Client: The target is a MafI family immunity protein from Bacillales, or possibly one domain of it. Where does the antibody Fv sit on it?

Consultant: The modelled site combines the target's N-terminus with helices and their adjoining loops, a surface that mixes hydrophobic side chains with glutamates. All structures here are computed, and each change in binding reflects how a prediction model rates that variant's interface, with nothing measured.

Client: Here is the target sequence: MNLNILLKEIVRNITNLPLKDEKDILEFIEHEEWGLALETICSVIEQEDITIDKDIFSKIEEAGIYMEMDKSLWEGISKQIR

And here is the starting Fv: VH: QITLKESGPTLVKPTQTLTLTCTVSGFSLTDGNVHWIRQPPGKALEWLGVILSDDVKYYNAAFMSRLTITKDNSKNQVVLTMNNMDPVDTATYYCARILPGKQAFAYWGQGTLVTVSS VL: DIQMTQSPSSLSASVGDRVTITCKASQDIGRSLAWYQQKPGKAPKLLIYDASKLHTGVPDRFSGSGYGTDFTFTISSLQPEDIATYFCQQVLDLNPTFGQGTKLEIK

The predicted pose of the binder on its target:
């Protein structure tokens, strides 16, 4: 698992991601703050009511599992898949 | 309190298959990942692989052809199988778990020394 | 694979001394570095992650610094219980790799 590649791919494929949030997330990835990057991705998707596809959700889930982060981080956005 | 403990044979003959078991407590294998790491005597640690909570597996390419990691969630057990053992595989074998979000190994078993000799 | 090279291979110091160990990565790893203590017959113990952050319960005489390829681990005032081998580890890619270790002895 290469977290830089996976997290950047997730960010690139979120439609309607606010530009400021995209910049902040990419900066976290650049400084190896992968946990904070994923937390921010999930928070923004939920707060902005962004719809994501199943492939992107699967990537978010795998990143979270690999880093051993709490499932509650991404479980709430499963309702936003389409 | 998170604990991990390795068990299995301490002596294996060349060409035989090694099977080691890591028994965990303090977390569920449906919620946590388990890594295998070995240390040849007097040498650096070598990462072998990981089994994720969702059964996805990643292996070090150097060992991939002869290494299998499996688990039984209900028994809290993770099993390392390594085929075609050679004297160079003599090492202390550890199971370990990362510090969440950081990829550094915060939790280690006590380790088990496996000697491969005729 | 990213190679980790430590120096020195061994060192000897007195109680109260400042001890410094270095670790060099074969490529830029940012801050993706951990330090471990290993006593004879024991598993490694995590001391420092993210190059400079102390793991919970680790005494503050231990510290780490560095970015990119060059990293330093310091014990500010050596204690008798600090006799051990110390390892660095990169965590940037899937295949984490470890330094060969520095054996620390008390004079």
């Amino acid at each position: 698992m290469n977290l830089n590649i996976l997290l950047k791919e997730i960010v690139r494929n979120i439609t309607n991601l606010p530009l400021k949030d995209e910049k902040d997330i990419l900066e976290f990835i650049e400084h190896e703050e992968w946990g904070l990057a994923l937390e921010t991705i999930c928070s923004v998707i939920e707060q902005e009511d962004i719809t994501i596809d199943k492939d992107i959700f699967s990537k978010i889930e795998e990143a979270g599992i690999y880093m051993e982060m709490d499932k509650s981080l991404w479980e709430g956005i499963s309702k936003q898949i389409r | 309190q998170i604990t991990l403990k390795e068990s299995g044979p301490t002596l294996v003959k060349p060409t035989q298959t090694l099977t080691l078991t890591c028994t965990v407590s303090g977390f569920s294998l449906t919620d946590g990942n388990v890594h295998w790491i070995r240390q040849p005597p007097g040498k650096a640690l070598e990462w072998l692989g990981v089994i994720l909570s969702d059964d996805v597996k990643y292996y070090n390419a150097a060992f991939m052809s002869r290494l299998t990691i499996t688990k039984d969630n209900s028994k809290n057990q993770v099993v390392l199988t390594m085929n075609n053992m050679d004297p160079v595989d003599t090492a202390t074998y550890y199971c370990a778990r990362i510090l969440p979000g950081k990829q550094a190994f915060a939790y280690w078993g006590q380790g088990t020394l496996v000697t491969v000799s005729s | 694979d990213i190679q980790m090279t430590q120096s020195p291979s061994s060192l000897s110091a007195s109680v109260g001394d400042r001890v410094t160990i270095t670790c060099k990565a074969s490529q830029d790893i940012g801050r993706s570095l951990a330090w471990y203590q290993q006593k004879p017959g024991k598993a490694p113990k995590l001391l420092i992650y993210d190059a400079s952050k102390l793991h919970t319960g680790v005494p503050d005489r231990f510290s780490g610094s560095g970015y990119g390829t060059d990293f330093t681990f310091t014990i500010s005032s050596l204690q008798p219980e600090d006799i051990a081998t110390y390892f660095c580890q990169q965590v940037l890619d899937l295949n984490p790799t470890f330094g060969q270790g520095t054996k620390l002895e008390i004079k």

Numbering runs sequentially along each chain, without an antibody numbering scheme. VH and VL mark the binder's residues, and each round starts from the best design so far, the template. What happens with VH Asn33 to Val plus VH Ile98 to Asn?

Consultant: The modelled interaction gets much weaker. In the template, VH Asn33 in CDR-H1 hydrogen-bonds to the backbone of target Ile65 and Tyr66, while VH Ile98 in CDR-H3 rests against target Met67 and Glu68. The variant cannot be placed reliably. Valine's side chain cannot hydrogen-bond and asparagine is a poor hydrophobic partner, so either swap could be responsible.

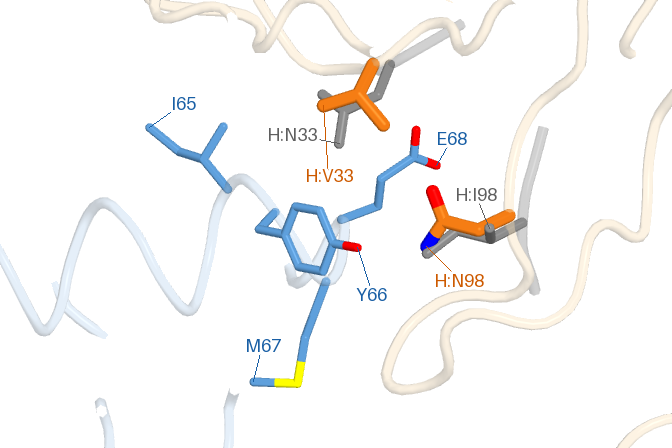
VH Asn33 to Val and VH Ile98 to Asn, with old side chains in gray, new ones in orange, and target Ile65, Tyr66, Met67 and Glu68 in blue. Only one of the repeated predictions is pictured each time, with dashes for its possible hydrogen bonds; the text follows the consensus of the predictions, so the two can differ.

Client: What about VH Asp54 to Tyr?

Consultant: That variant is predicted to bind more weakly. VH Asp54, in CDR-H2, lies against target Ile65. An aromatic ring might seem a natural neighbour for isoleucine, but no dependable binding geometry emerges. Perhaps the ring is too bulky for this spot.

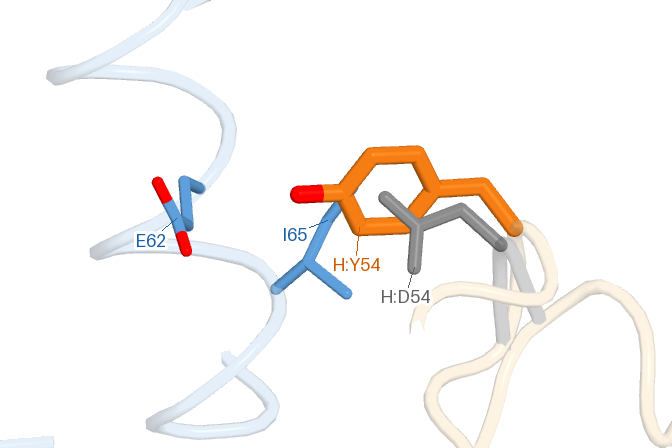
VH Asp54 to Tyr, beside target Glu62 and Ile65.

Client: And VH Asn33 to Ala, alone?

Consultant: Predicted binding weakens. The variant's placement is uncertain, but alanine lacks the amide that reaches the backbone of target Ile65 and Tyr66. Since this swap comes alone, it suggests that the asparagine side chain itself contributes.

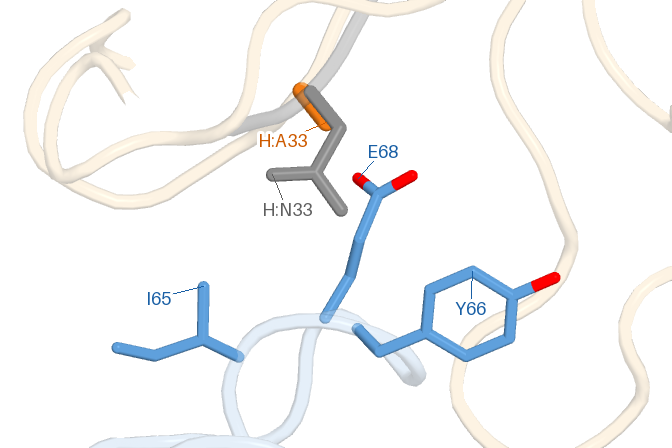
VH Asn33 to Ala, with target Ile65, Tyr66 and Glu68.

Client: How does VH Leu52 to Lys fare together with VH Asp54 to Glu?

Consultant: The pair is predicted to bind far more weakly, so the starting design remains the template. There, VH Leu52 covers target Ile65 and Tyr66, with VH Asp54 also touching that isoleucine. No trustworthy pose shows the new contacts. Long, charged side chains probably suit this hydrophobic patch poorly, though their effects cannot be separated.

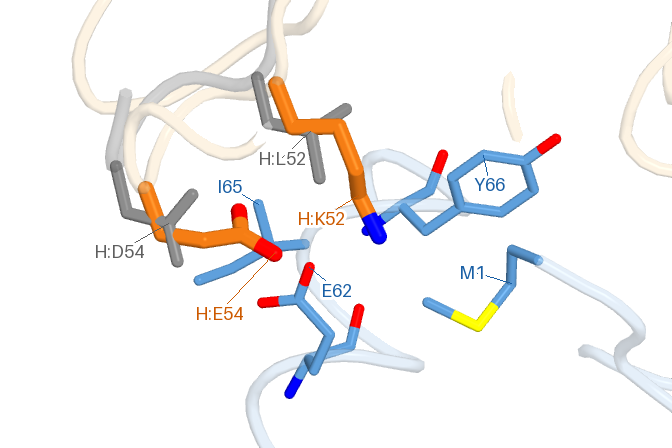
VH Leu52 to Lys and VH Asp54 to Glu, laid onto the template's pose beside target Met1, Glu62, Ile65 and Tyr66.

Client: This round pairs VH Gln103 to Val with VL Ser32 to Ala. What comes of it?

Consultant: The modelled interaction gets stronger, and both swaps enter the template. VH Gln103 in CDR-H3 touches target Leu3, Trp34 and Tyr66; valine gives up the leucine but keeps the aromatic rings. In CDR-L1, VL Ser32 only grazes target Glu32 and Trp34, whereas alanine settles against the tryptophan. VL Arg31 also gains a backbone hydrogen bond to target Glu32. Small nonpolar groups plausibly suit these rings better than polar ones, which must shed water to be buried, but neither swap can take the credit alone.

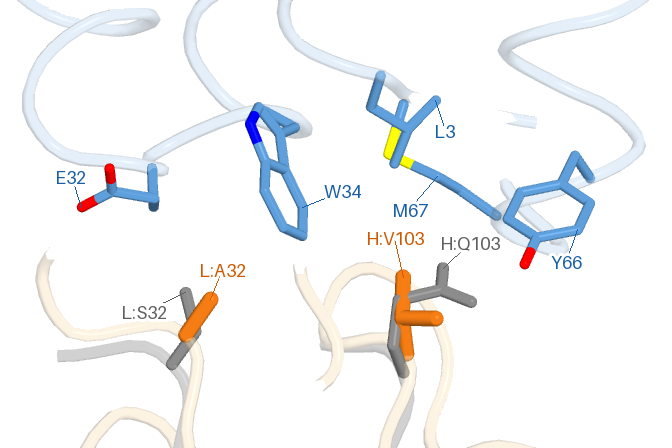
VH Gln103 to Val and VL Ser32 to Ala, among target Leu3, Glu32, Trp34, Tyr66 and Met67.

Client: What does VH Arg97 to Met do?

Consultant: It makes the modelled interaction far weaker. VH Arg97 in CDR-H3 lies against target Glu68 and forms a salt bridge with it. Methionine keeps a long, flexible chain but has no charge. Losing the ion pair is the likely cause, although the variant has no reliable pose to inspect.

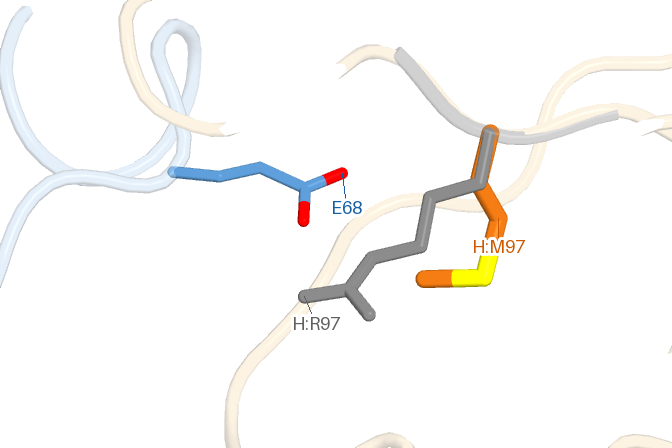
VH Arg97 to Met, overlaid on the template's pose next to target Glu68.

Client: Suppose the swap is VH Asn33 to Ser?

Consultant: Then the Fv is predicted to bind more weakly. Serine preserves the packing and the backbone hydrogen bond with target Glu68, but the bonds to the backbone of target Ile65 and Tyr66 disappear. Polarity alone seems insufficient: serine is probably too short to stand in for the amide.

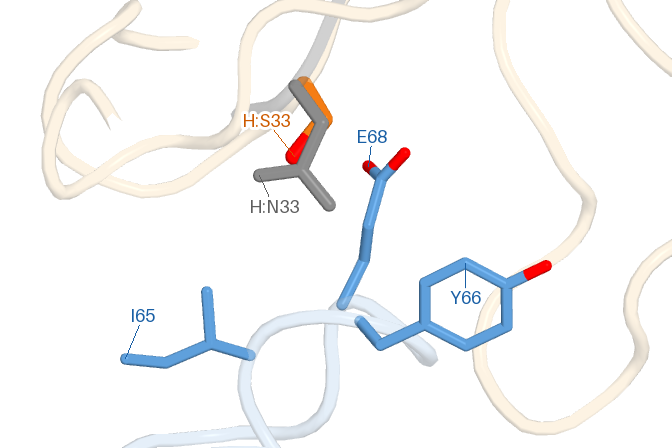
VH Asn33 to Ser, near target Ile65, Tyr66 and Glu68.

Client: And VH Asn33 to Glu with VL Ile29 to Arg?

Consultant: Binding is expected to be much weaker. The model cannot settle on a placement, but a charged glutamate cannot donate hydrogen bonds as asparagine does, and it would sit near the negative target Glu68. VL Ile29 only brushes target Glu32, though arginine there might disturb CDR-L1. Both could contribute.

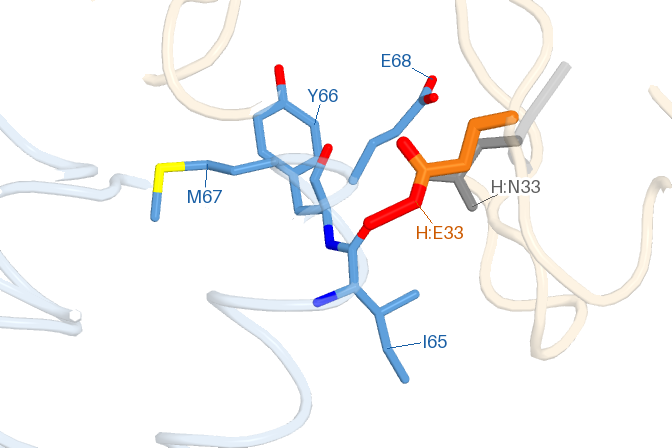
VH Asn33 to Glu, with target Ile65, Tyr66, Met67 and Glu68.

Client: How about VH Asn33 to His?

Consultant: The modelled interaction weakens sharply, with no convincing pose. Histidine can donate a hydrogen bond, but its larger, rigid ring may be unable to meet the backbone of target Ile65 and Tyr66 at the distance and angle that asparagine does.

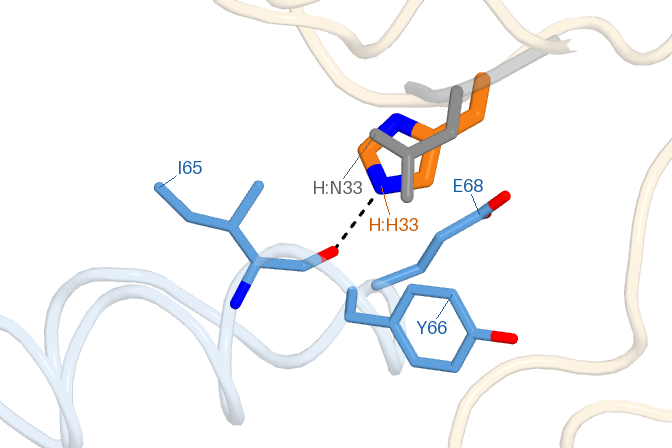
VH Asn33 to His, beside target Ile65, Tyr66 and Glu68.

Client: Over in CDR-L3, what follows from VL Leu92 to Tyr?

Consultant: Predicted binding stays about the same, and the template keeps leucine. The leucine sits against target Trp34, while tyrosine makes only glancing contact with target Asn2, Leu3, Asn4 and Trp34. Broader, lighter contact may offset the lost packing, or the position may simply be tolerant.

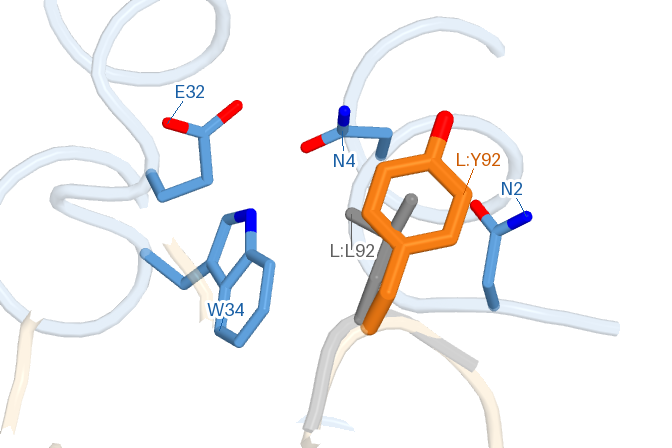
VL Leu92 to Tyr, with target Asn2, Asn4, Glu32 and Trp34.

Client: What is the result of VH Gly32 to Ser plus VH Asp54 to Asn?

Consultant: This variant is predicted to bind more tightly and becomes the template. The contacts don't explain why: VH position 32 still just skims target Glu68, and VH position 54 still rests on target Ile65. Removing a negative charge near an acidic surface could help, as could replacing a flexible glycine in CDR-H1, but the gain belongs to the pair.

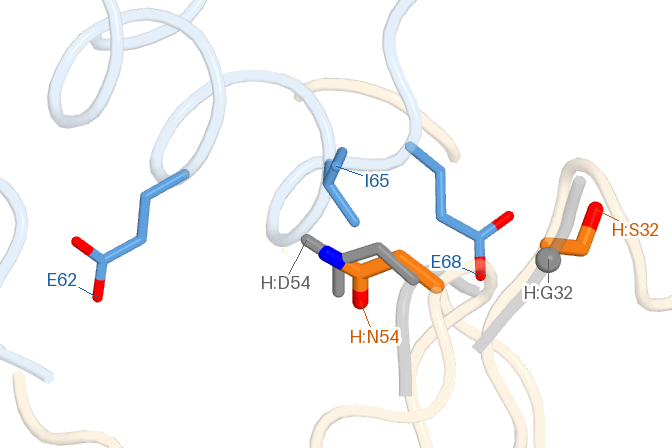
VH Gly32 to Ser and VH Asp54 to Asn, near target Glu62, Ile65 and Glu68.

Client: Take VH Tyr58 to Arg with VL Gly30 to Arg. How does that compare?

Consultant: The modelled interaction is far weaker. In the template, VH Tyr58 of CDR-H2 hydrogen-bonds to target Glu62, and VL Gly30 lightly touches target Glu32. Arginines near glutamates sound attractive, yet the variant has no credible placement. Losing the tyrosine's fit, or crowding the space beside the glycine, may outweigh any charge attraction.

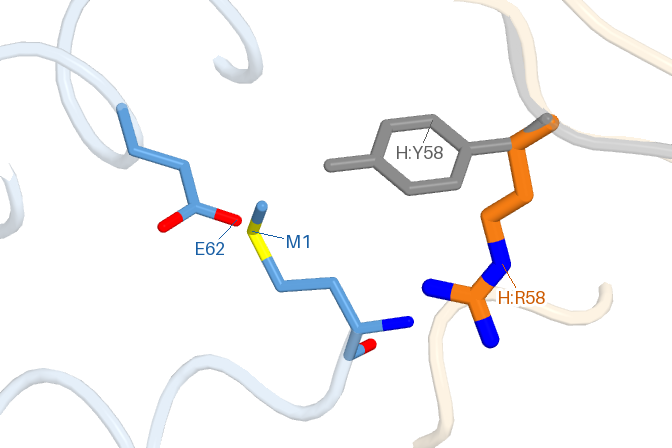
VH Tyr58 to Arg, laid onto the template's pose by target Met1 and Glu62.

Client: What about VL Ala32 to His?

Consultant: It is predicted to bind much more weakly. Like alanine, histidine touches target Trp34, and it adds packing and hydrogen bonds with target Glu32, including its backbone. Meanwhile, VL Lys53 loses its salt bridge to target Glu33. The larger ring may shift the neighbouring interface, so that new local contacts come at a greater cost elsewhere.

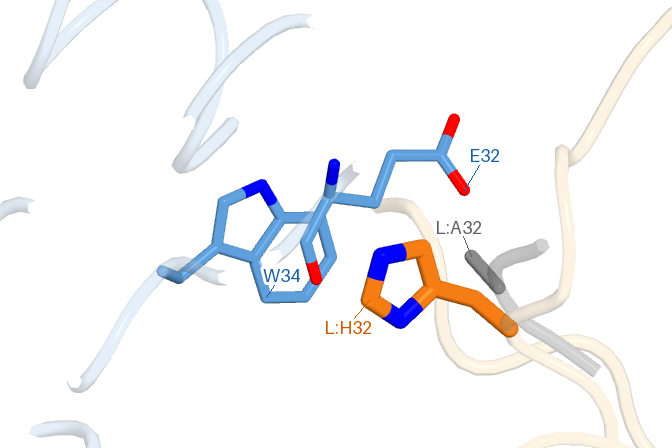
VL Ala32 to His, beside target Glu32 and Trp34.

Client: And VH Ile98 to Val combined with VL Leu94 to Phe?

Consultant: The modelled interaction is essentially unchanged, so neither swap is kept. The shorter valine retains target Glu68 but loses target Met67. In CDR-L3, phenylalanine keeps leucine's backbone hydrogen bond to target Met1 and its packing against target Met1 and Tyr66, and also reaches target Asn2 and Leu3. A loss and a gain may cancel, or both swaps may be neutral.

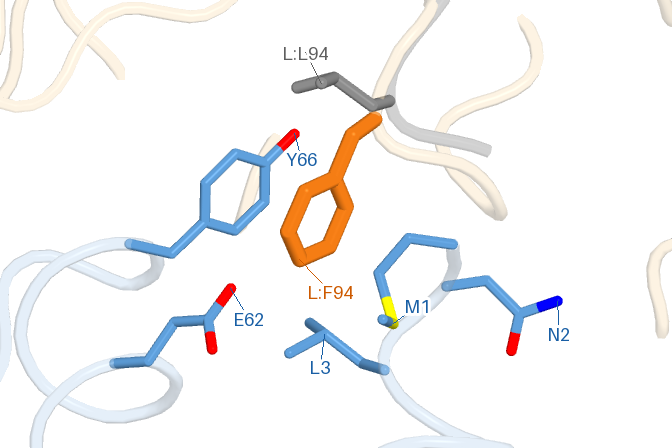
VL Leu94 to Phe, among target Met1, Asn2, Leu3, Glu62 and Tyr66.

Client: How does VH Arg97 to Tyr turn out?

Consultant: Predicted binding gets far weaker. The pose is too uncertain to read, but a neutral tyrosine cannot reproduce the salt bridge to target Glu68. As with methionine, that points to a need for the positive charge.

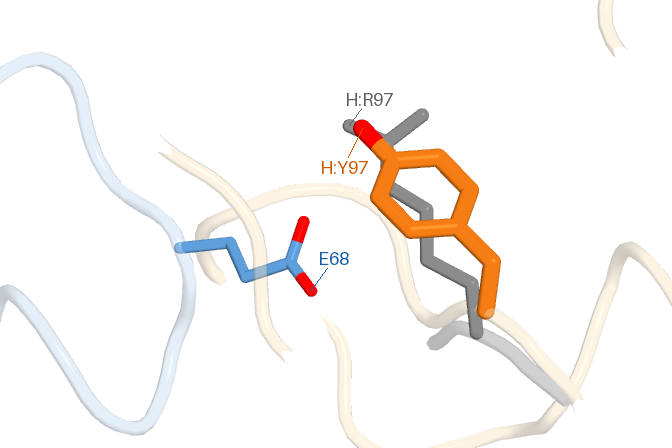
VH Arg97 to Tyr, superimposed on the template's pose with target Glu68.

Client: What if VH Arg97 to Tyr comes with VH Pro100 to Lys?

Consultant: That combination is also predicted to bind far more weakly than the template. Tyrosine lies against target Glu68 without a salt bridge. VH Pro100 rests on the same glutamate, whereas lysine scarcely reaches it or target Met67. VH Asn33 gains a hydrogen bond to target Glu68, and VL Leu92 gains contact with target Asn4, but these don't compensate. A positive charge at this other loop position apparently cannot replace the arginine.

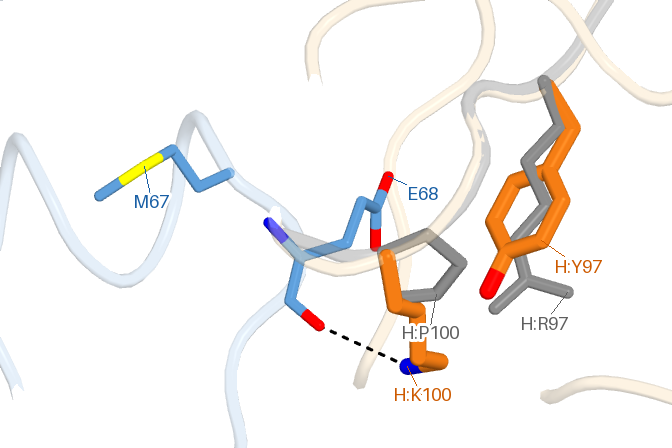
VH Arg97 to Tyr and VH Pro100 to Lys, near target Met67 and Glu68.

Client: What happens with VL Asn95 to Pro?

Consultant: The modelled interaction gets stronger, and proline joins the template. Neither residue makes lasting contact with the target, so contacts offer no explanation. Proline restricts the backbone and might steady CDR-L3, where neighbouring VL Leu94 meets target Met1 and Tyr66.

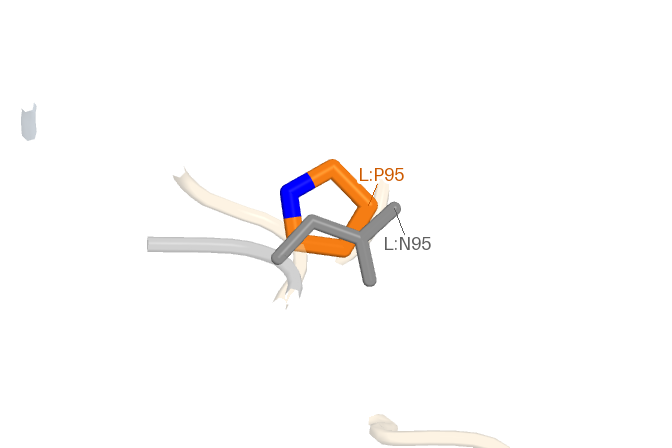
VL Asn95 to Pro, with no target residue close enough to be drawn.

Client: Which design comes out best overall?

Consultant: The template as it now stands, which is predicted to bind far more tightly than the start and has a confidently modelled interface. In VH it carries Gly32 to Ser, Asp54 to Asn and Gln103 to Val; in VL, Ser32 to Ala and Asn95 to Pro.

Its sequence is: VH: QITLKESGPTLVKPTQTLTLTCTVSGFSLTDSNVHWIRQPPGKALEWLGVILSNDVKYYNAAFMSRLTITKDNSKNQVVLTMNNMDPVDTATYYCARILPGKVAFAYWGQGTLVTVSS VL: DIQMTQSPSSLSASVGDRVTITCKASQDIGRALAWYQQKPGKAPKLLIYDASKLHTGVPDRFSGSGYGTDFTFTISSLQPEDIATYFCQQVLDLPPTFGQGTKLEIK

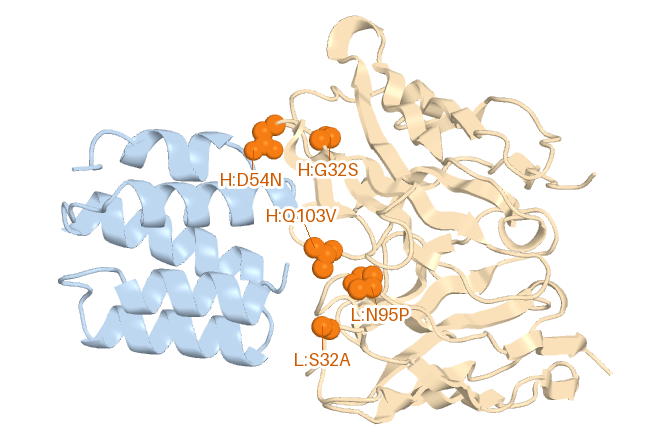
The whole final complex, with the target in pale blue, the binder in pale orange, and side chains that differ from the start as orange spheres.

Client: So what does this target want from a binder?

Consultant: Along target Ile65 to Glu68, the predictions favor precisely placed polar partners: asparagine at VH 33 for the backbone, and arginine at VH 97 for the glutamate. Every variant replacing either has a weaker modelled interaction. Around them, VH Leu52, Ile98 and Pro100 supply nonpolar packing, and VH Gly101 bonds backbone to backbone with target Met67.

Around target Trp34 and Tyr66, they favor compact nonpolar side chains, with VH Val103 and VL Ala32 supported as a pair. VH Ser32 and Asn54 are likewise favored together, and VL Pro95 on its own. VH Tyr58 supplies a hydrogen bond to target Glu62, while VH Lys102 and VL Lys53 pair with target Glu33. VL 92 and 94 appear to accept leucine or an aromatic ring.

The predictions argue against bulky rings at VH 54 or VL 32 and, less directly, against long charged side chains over target Ile65. Above all, they favor preserving existing hydrogen bonds and salt bridges over adding positive charge merely because the site is acidic.